# Side-chain replacements in a nanobody against a phage glutaredoxin

The site on this glutaredoxin domain-containing protein, from unclassified Autographiviridae, posed a problem of mixed chemistry. Nonpolar side chains on helix and strand lay beside charged residues and exposed backbone, so a binder had to cover greasy surface without stranding polar groups. All structures and binding outcomes here were computed, and none was checked by experiment.

Target sequence: MNVFTVITSDSCGWCHKAMDLLKDAGLDYRIIPIGNKPWLKTTLSMADISTVPQVFRPDGELIGGYEQLRVYLGRH

Starting nanobody: QVQLQESGGGLVQAGGSLRLSCAASGSTSDIIIMGWYRQAPGKQREFVAISILGYIHYAGSVKGRFTISRDNAKNTVYLQMNSLEPEDTAVYYCNVGDYAGQYWGQGTQVTVSA

Computed backbone of the complex, before any changes:
Amino acid sequence: MNVFTVITSDSCGWCHKAMDLLKDAGLDYRIIPIGNKPWLKTTLSMADISTVPQVFRPDGELIGGYEQLRVYLGRH
Amino acid sequence: QVQLQESGGGLVQAGGSLRLSCAASGSTSDIIIMGWYRQAPGKQREFVAISILGYIHYAGSVKGRFTISRDNAKNTVYLQMNSLEPEDTAVYYCNVGDYAGQYWGQGTQVTVSA
């Protein structure tokens, strides 16, 4: 499937804004909430990722958070 | 349930190379994380390398010497270890995370002699 992946948390305004950017661009996405996966939150922190949202391209490459997604979508 | 089978450990002289493999079975899709940790005697388990989807991150002590890769068709992750040092001696553990949880392998011993 050719979908973006968004790592999210509960009550995350920037996550909603990132999803809105994807929706507005007509791009499909799935979410991975960290709230029920404490092991994922720990793993992300260990990999120097301390914020949500984190948006990944369909090929798995990390774009970053909302600002990085906005810039990415402006170039594409 | 996901079962993990590690292989590729052993004894090697300093400066040598080893390639570890970890095959995940029982999972059909949606693996989020595949990675490697290690634990030396008397020390806490420490992070070595991780793949979060396509994003790859290494511990500083192995960066440039170790390479993680994955074969998504086989749900297998590899760790190519080059320029091995005695300080790399440890039990290496495979770690896999999917939507249901995370899983650990039984560990494979890597011993690097001076």
């Amino acid at each position: 499937m050719n979908v973006f992946t968004v790592i999210t948390s509960d009550s995350c305004g920037w996550c909603h804004k990132a999803m809105d950017l994807l929706k507005d661009a007509g791009l499909d996405y799935r979410i991975i909430p960290i709230g029920n996966k404490p092991w994922l939150k720990t793993t992300l922190s260990m990999a120097d990722i301390s914020t949500v949202p984190q948006v990944f391209r369909p090929d798995g490459e990390l774009i970053g958070g909302y600002e990085q997604l906005r810039v990415y979508l402006g170039r594409h | 349930q996901v079962q993990l089978q590690e292989s590729g450990g052993g004894l090697v002289q300093a400066g040598g190379s080893l390639r570890l493999s970890c095959a995940a079975s029982g999972s059909t899709s949606d693996i989020i994380i595949m990675g490697w940790y290690r634990q030396a005697p008397g020390k806490q388990r420490e992070f070595v390398a991780i793949s979060i989807l396509g994003y790859i991150h290494y511990a500083g002590s192995v960066k440039g010497r170790f390479t993680i890769s994955r074969d998504n068709a086989k749900n297998t992750v590899y760790l190519q270890m080059n320029s091995l040092e005695p300080e790399d001696t440890a039990v290496y553990y495979c770690n896999v995370g999917d939507y249901a949880g995370q899983y650990w392998g039984q560990g494979t011993q890597v011993t690097v002699s001076a």

Residues are numbered sequentially along each chain and belong to the nanobody unless marked as the target's. Each variant was made from the best design so far, called the template.

## p.Ile32Met, p.Ile33His, p.Ile52Val and p.Gln102Trp

In the starting design, Ile32, Ile33 and Gln102 shared target Trp39, while Ile52 lay against target Thr43, Leu44 and Phe56. The predicted outcome for binding was a large decline. His33 and Trp102 hydrogen-bonded to target Thr43, Met32 moved to target Leu40 and Thr43, and Val52 to target Met46 and Ala47. The new bonds apparently did not repay the rearranged packing.

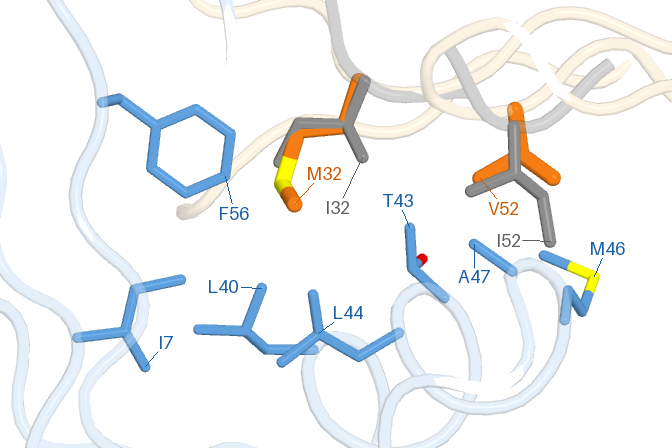
p.Ile52Val and p.Ile32Met near target Leu40, Thr43 and Met46, with the old binder overlaid on the new pose (old side chains gray, new orange, target blue). In every panel, a dashed line is a polar contact in that particular model; only those that persist from model to model count as bonds in the text.

## p.Ile52Val, p.Gly54Ala, p.Tyr99Pro and p.Gly101Arg

Near Ile52 in CDR2, Gly54 shared a backbone hydrogen bond with target Gly60. In CDR3, Tyr99 met target Ile32 and Lys37, and Gly101 grazed target Trp39. The change was predicted to help binding, and this variant became the template.

Val52 retained target Leu44 and Phe56, and Ala54 kept the backbone bond while adding contact with target Gly60 and Glu61. Pro99 met target Ile32 and formed a backbone hydrogen bond to target Lys37, whereas Arg101 stayed peripheral. Alanine and proline restrict backbone motion and may have steadied the loops, although no replacement was isolated.

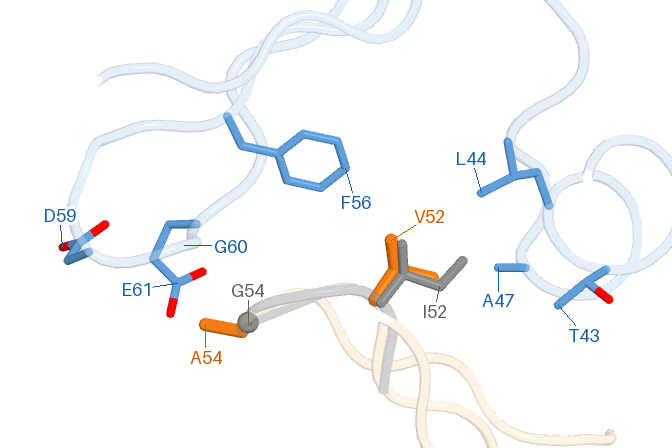
p.Ile52Val and p.Gly54Ala beside target Leu44, Phe56, Gly60 and Glu61.

## p.Ile56Leu, p.His57Lys and p.Ala100Asp

His57 rested on target Ala47 and Asp48, Ala100 skimmed target Lys37 and Trp39, and Ile56 had no stable partner. The replacements had a neutral influence on modelled binding, and the template was retained. Lys57 formed a salt bridge with target Asp48, but Tyr55 lost its bond to the target Ala47 backbone, possibly cancelling the gain.

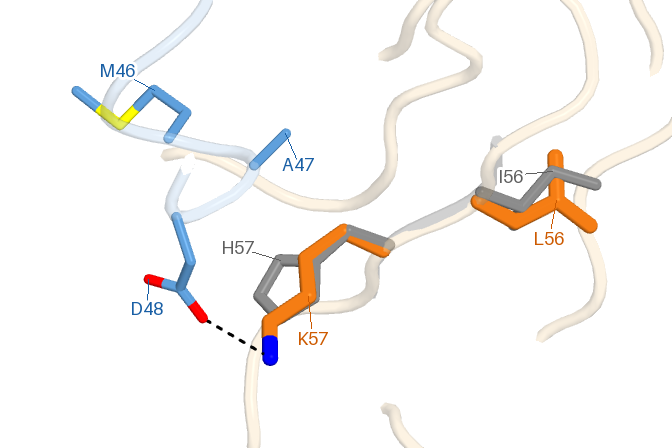
p.His57Lys and p.Ile56Leu with target Met46, Ala47 and Asp48.

## p.Ile32Asp, p.Ala54Tyr, p.Asp98Ile and p.Pro99Met

Ile32 and Pro99 both touched target Ile32, Ala54 adjoined target Gly60 and Glu61, and Asp98 grazed target Trp39. The variant was predicted to associate far less readily than the template. Asp32 took over the salt bridge from Asp30 to target Arg30, Tyr54 lost target Glu61, and Ile98 and Met99 held no contact. Disengagement of this CDR3 stretch probably contributed.

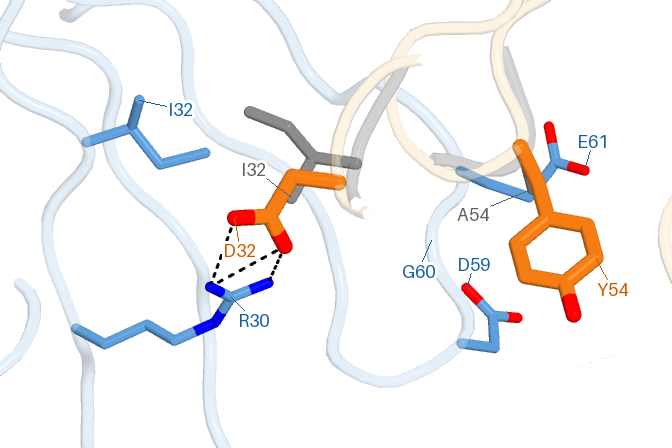
p.Ala54Tyr and p.Ile32Asp with target Arg30, Ile32 and Gly60.

## p.Ile32Gly, p.Pro99Gln and p.Gln102Tyr

These replacements altered both residues touching target Ile32, along with Gln102 on target Trp39. The computed result was a steep decline in binding. Tyr102 reached target Trp39, Leu40 and Thr43, but Gly32 lost contact and Gln99 lacked the bond to target Lys37. Extra helix contact seemingly could not offset uncovering target Ile32.

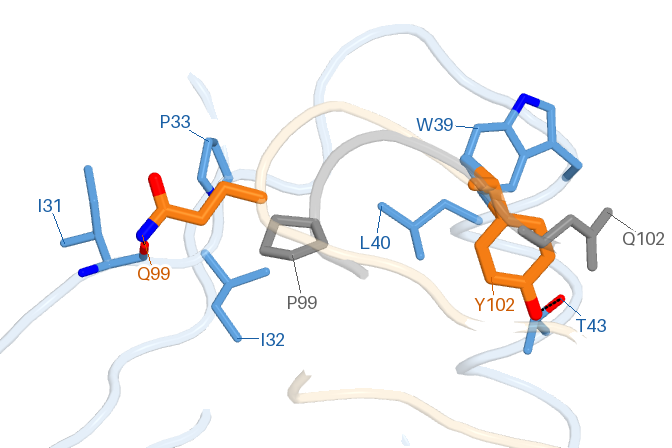
p.Pro99Gln and p.Gln102Tyr near target Ile32, Trp39 and Thr43.

## p.Ile32Tyr, p.Gly97Met and p.Pro99Thr

Ile32 and Pro99, the partners of target Ile32, were replaced together with Gly97, which scarcely reached target Trp39. The change was predicted to hurt binding. Tyr32 kept its partner and Met97 met target Trp39 and Thr43, but Thr99 only brushed target Lys37 and the Asp30 salt bridge disappeared. Those losses may have outweighed the added packing.

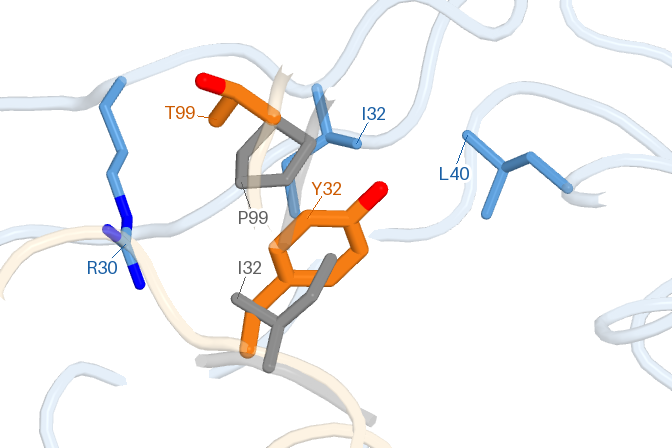
p.Pro99Thr and p.Ile32Tyr with target Arg30, Ile32 and Leu40.

## p.Leu53Arg, p.Tyr55Ser, p.Ala100Gly and p.Gln102Leu

Leu53 covered target Thr5, Phe56 and Gly60, and Tyr55 covered target Ala47, Ile49 and Leu62. Ala100 and Gln102 lay by target Trp39. The replacements strongly disfavored predicted binding. The nanobody could not be placed reliably, so its new contacts were unknown. Putting charge on a largely nonpolar patch while removing a nearby ring plausibly undermined CDR2.

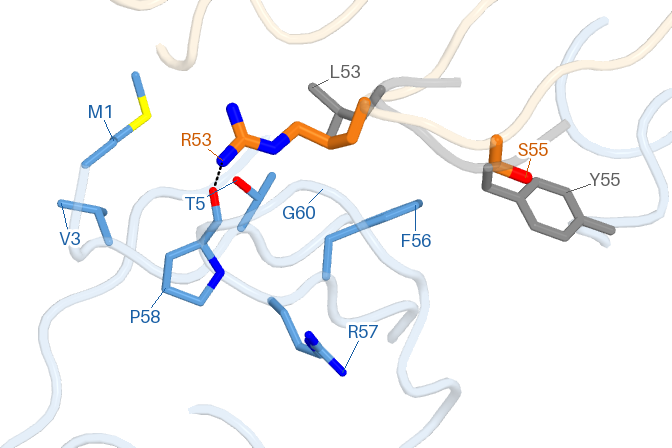
p.Leu53Arg and p.Tyr55Ser with target Thr5, Phe56 and Gly60.

## p.Asp30Gly, p.Leu53Phe and p.His57Asn

Asp30 in CDR1 paired with target Arg30, Leu53 occupied the patch around target Phe56, and His57 met target Ala47 and Asp48. The variant was expected to associate much less readily than the template. Phe53 preserved the leucine's contacts and Asn57 gained hydrogen bonds, whereas Gly30 held no contact. The missing salt bridge was therefore the likeliest cause.

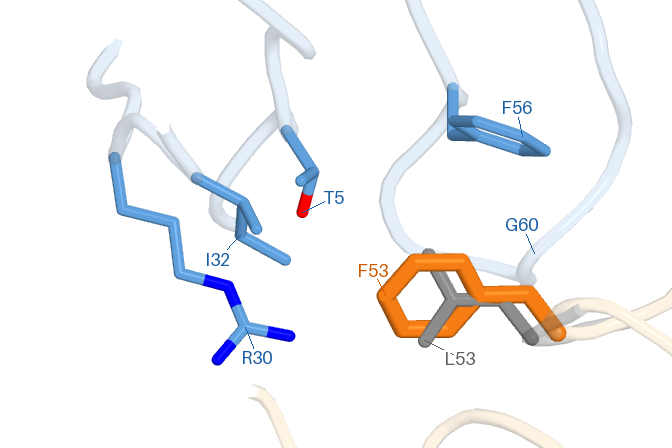
p.Leu53Phe among target Thr5, Arg30, Phe56 and Gly60.

## p.Ile32Phe, p.Tyr55Gly and p.Arg101Glu

Tyr55 bonded to the target Ala47 backbone and leaned on target Ile49 and Leu62. Ile32 met target Ile32, and Arg101 grazed target Trp39. The modelled outcome was a large drop in binding. The nanobody shifted, with Phe32 spreading onto target Trp39 and Leu40, Gly55 making little contact, and Asp30 losing its salt bridge. Removing the ring may have released an anchor.

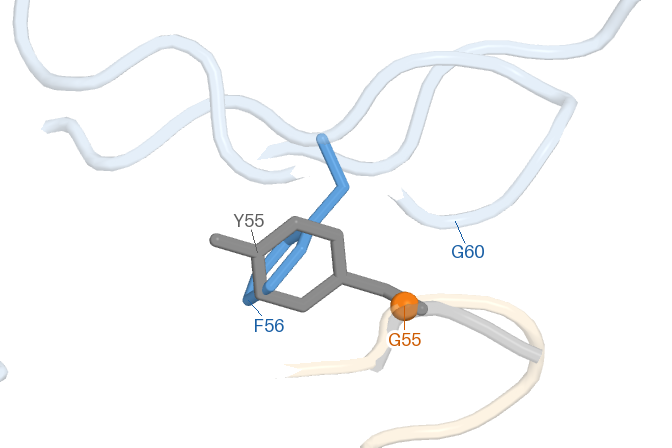
p.Tyr55Gly near target Phe56 and Gly60, with the old binder overlaid on the new pose.

## p.Leu53Ile, p.Ala100Phe, p.Arg101Lys and p.Gln102Trp

Leu53 sat by target Phe56, and Gln102 rested on target Trp39, which Ala100 and Arg101 only skimmed. The change was predicted to hurt binding severely. Ile53 kept the same partners and Trp102 added target Lys37 and Leu40, but Phe100 and Lys101 were disengaged. The Asp30 salt bridge and helix contacts from Ile33 and Ile50 were lost, perhaps because a bulkier CDR3 disturbed the fit.

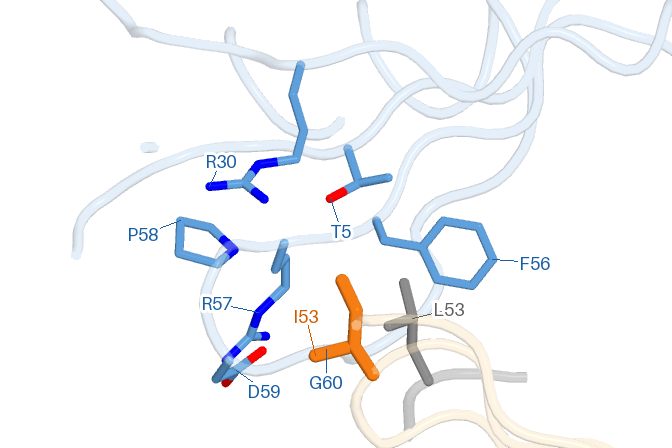
p.Leu53Ile beside target Thr5, Phe56 and Gly60.

## p.Tyr55His, p.His57Asn and p.Ala100Asn

Tyr55 spanned target Ala47, Ile49 and Leu62, His57 touched target Ala47 and Asp48, and Ala100 skimmed target Lys37 and Trp39. The replacements favored predicted binding, and the variant became the new template.

His55 preserved the tyrosine's packing and hydrogen bond. Asn57 bonded to the target Met46 backbone and to target Asp48, Ile50 gained target Thr43 and Met46, and Asn100 remained marginal. Compact polar side chains may have fitted the helix end more closely, although the same Asn57 bonds had not rescued the variant lacking Asp30.

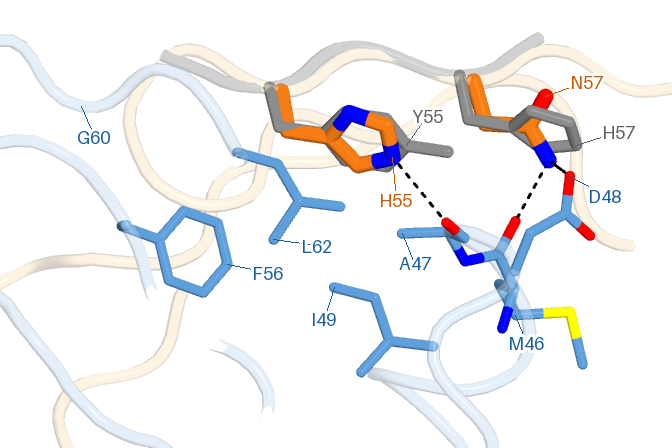
p.Tyr55His and p.His57Asn with target Met46, Ala47, Asp48 and Ile49.

## p.Leu53Asn, p.His55Gly and p.Arg101Lys

Leu53 and His55 together covered target Ile49, Phe56 and Leu62, while Arg101 lay at the edge of target Trp39. The variant was predicted to associate far less readily than the template. No dependable bound arrangement emerged. As with the earlier double replacement at positions 53 and 55, lost nonpolar coverage was a reasonable explanation.

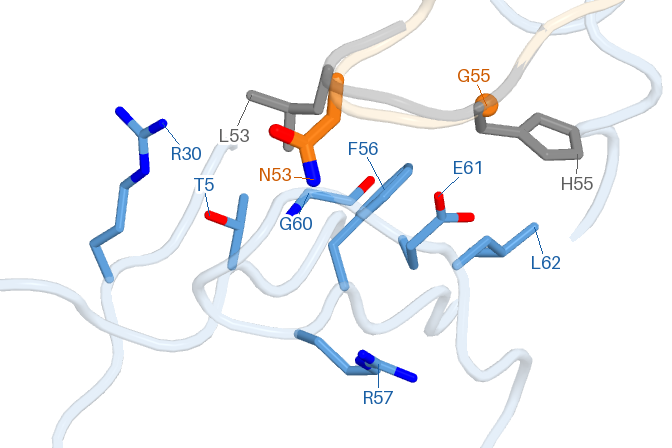
p.Leu53Asn and p.His55Gly overlaid on the template's pose, near target Thr5, Phe56 and Leu62.

## p.Ile50Ser, p.Val52Ala, p.Asn57Leu and p.Pro99Met

Ile50 lay along the target helix, Val52 met target Leu44 and Phe56, Asn57 bonded to target Met46 and Asp48, and Pro99 engaged target Ile32 and Lys37. The computed outcome for binding was a large decline. Met99 retained the proline's contacts, but Ser50 and Ala52 hardly reached the target, and the polar bonds from positions 30, 55 and 57 vanished. The shortened side chains probably left CDR2 underpacked.

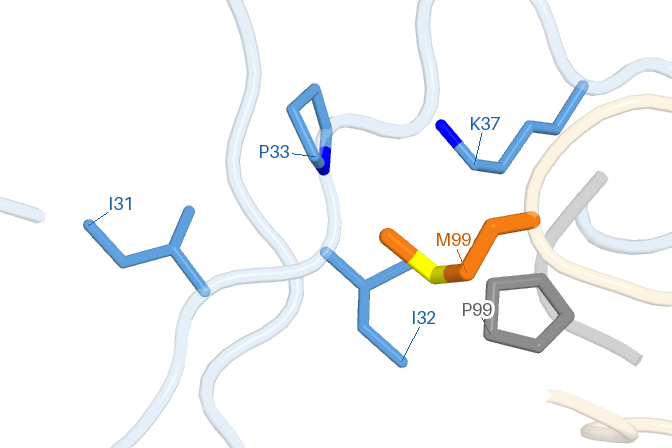
p.Pro99Met beside target Ile32, Pro33 and Lys37.

## p.Asn57Arg, p.Asp98Asn, p.Pro99Arg and p.Gln102Leu

Asn57 bonded to target Met46 and Asp48, and Pro99 to target Lys37, while Asp98 and Gln102 bordered target Trp39. The change was expected to hurt binding. Arg57 formed a salt bridge with target Asp48, and Asn98 and Leu102 altered little. Arg99 bonded to the target Ile31 backbone but approached target Arg30, suggesting repulsion between positive charges.

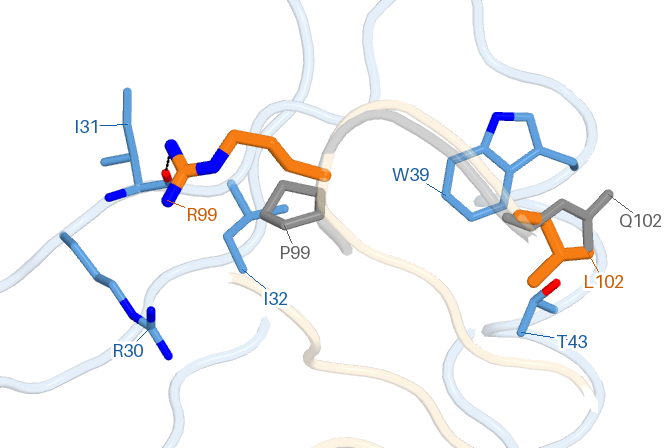
p.Pro99Arg and p.Gln102Leu with target Arg30, Ile31 and Trp39.

## p.Ile50Leu, p.Asn57Tyr, p.Asp98Ser and p.Arg101Asn

Ile50 and Asn57 both engaged target Met46 and Ala47, whereas Asp98 and Arg101 grazed target Trp39. The replacements strongly disfavored modelled binding. Leu50 made only glancing contact, Tyr57 traded hydrogen bonds for packing against target Ile49, and His55 left target Ala47. The helix end apparently accommodated the altered branching or the larger ring poorly.

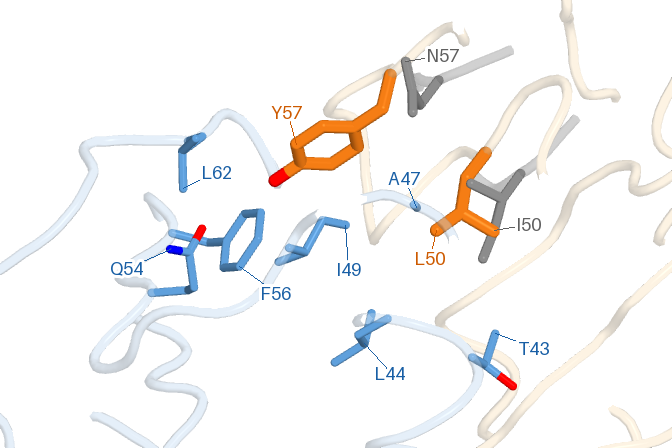
p.Asn57Tyr and p.Ile50Leu near target Leu44, Ala47 and Ile49.

## p.Ile33Pro, p.Leu53Pro and p.Asn100Arg

Ile33 touched target Thr43, Leu53 covered target Thr5 and Phe56, and Asn100 skimmed target Lys37 and Trp39. The variant was predicted to associate much less readily than the template. Its position on the target was uncertain. Proline removes a backbone hydrogen-bond donor and limits geometry, so it may have distorted CDR1 or CDR2.

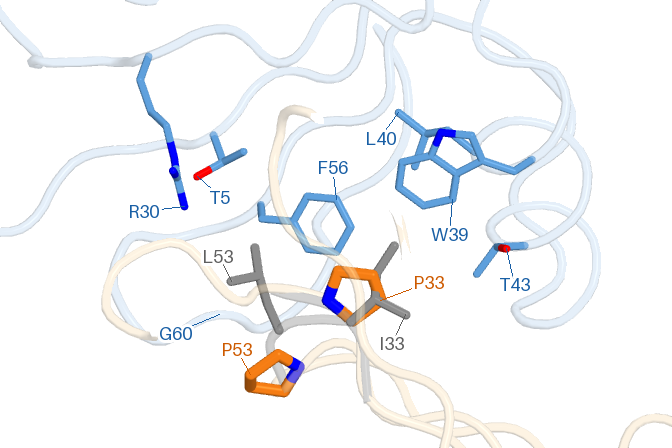
p.Leu53Pro and p.Ile33Pro overlaid on the template's pose, near target Thr5, Thr43 and Phe56.

## p.Ile32Phe, p.Leu53Phe and p.Asn57Lys

Ile32 met target Ile32, Leu53 sat by target Phe56, and Asn57 bonded at the target helix end. The predicted outcome for binding was essentially no change, and the template was kept. Both phenylalanines preserved the existing contacts, and Lys57 paired with target Asp48, while Ile50 and His55 each lost some helix packing. Gains and losses seemingly balanced. Tolerance of Phe53 also supported attributing the earlier decline with p.Leu53Phe to p.Asp30Gly.

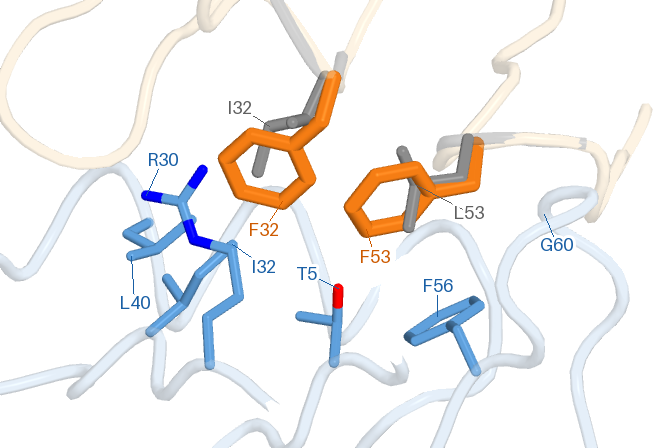
p.Leu53Phe and p.Ile32Phe with target Thr5, Ile32 and Phe56.

## p.Asp30Asn, p.His55Ile and p.Asp98Ile

Asp30 paired with target Arg30, His55 bonded to the target Ala47 backbone, and Asp98 grazed target Trp39. The change was computed to hurt binding greatly. Neutral Asn30 scarcely reached the arginine, Ile55 met target Ile49, Phe56 and Leu62 without the hydrogen bond, and Ile98 stayed peripheral. Similar size and nonpolar contact appeared to be poor substitutes for the polar interactions.

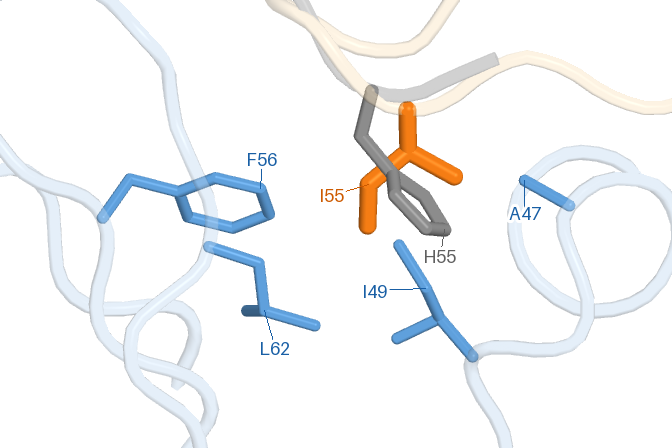
p.His55Ile among target Ala47, Ile49, Phe56 and Leu62.

## p.Ile33Trp, p.Asn57Met, p.Pro99Asp and p.Gln102Leu

Ile33, Pro99 and Gln102 rested on target Thr43, Ile32 and Trp39, respectively, and Asn57 bonded to target Met46 and Asp48. The replacements strongly disfavored predicted binding. Leu102 kept its partner, but Trp33 found none, Met57 made no hydrogen bonds, and Asp99 left target Ile32. Several separate losses probably accumulated.

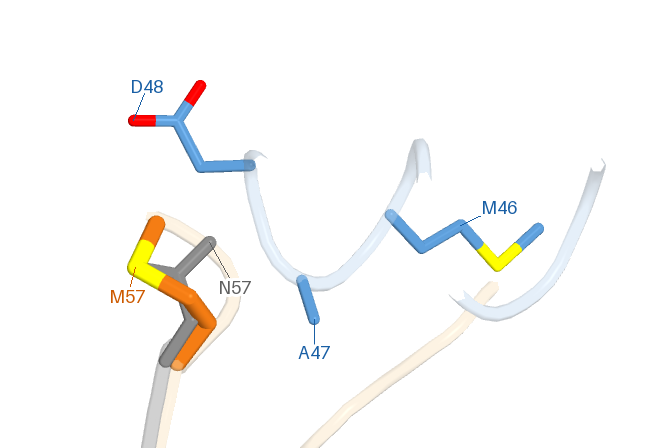
p.Asn57Met beside target Met46, Ala47 and Asp48.

## The final design and the target's preferences

The best design carried p.Ile52Val, p.Gly54Ala, p.Tyr55His, p.His57Asn, p.Tyr99Pro, p.Ala100Asn and p.Gly101Arg. It was predicted to bind far better than the starting nanobody, with a confidently modelled interface.

Final sequence: QVQLQESGGGLVQAGGSLRLSCAASGSTSDIIIMGWYRQAPGKQREFVAISVLAHINYAGSVKGRFTISRDNAKNTVYLQMNSLEPEDTAVYYCNVGDPNRQYWGQGTQVTVSA

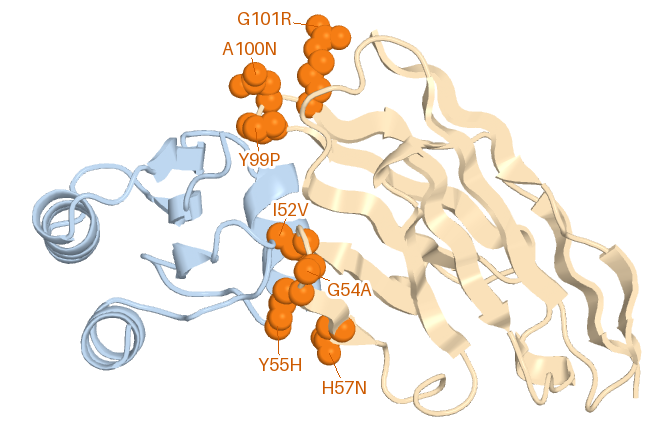
The final complex, with the target pale blue, the nanobody pale orange and side chains differing from the start as orange spheres.

Because replacements always came in groups, preferences at single positions remained inferences. The predictions favored an interface centred on CDR2, with nonpolar Ile50 and Val52 against the target helix and leucine or phenylalanine at 53 over target Phe56. They favored a small Ala54 beside target Gly60 and a hydrogen-bonding ring at 55, histidine or tyrosine, reaching the target Ala47 backbone. Position 57 suited a polar partner for target Asp48, with asparagine in the best design and lysine tolerated.

Around this core, the predictions favored Asp30 paired with target Arg30, a nonpolar residue at 32 and Pro99 over target Ile32, Ile33 on target Thr43, and Gln102 on target Trp39. Positions 56, 98, 100 and 101 made little direct contact. Predicted binding fell in variants that broke the Asp30 salt bridge, removed the ring at 55, shortened 50 and 52 together, placed a polar residue or proline at 53, or brought positive charge near target Arg30, even when contacts were gained elsewhere.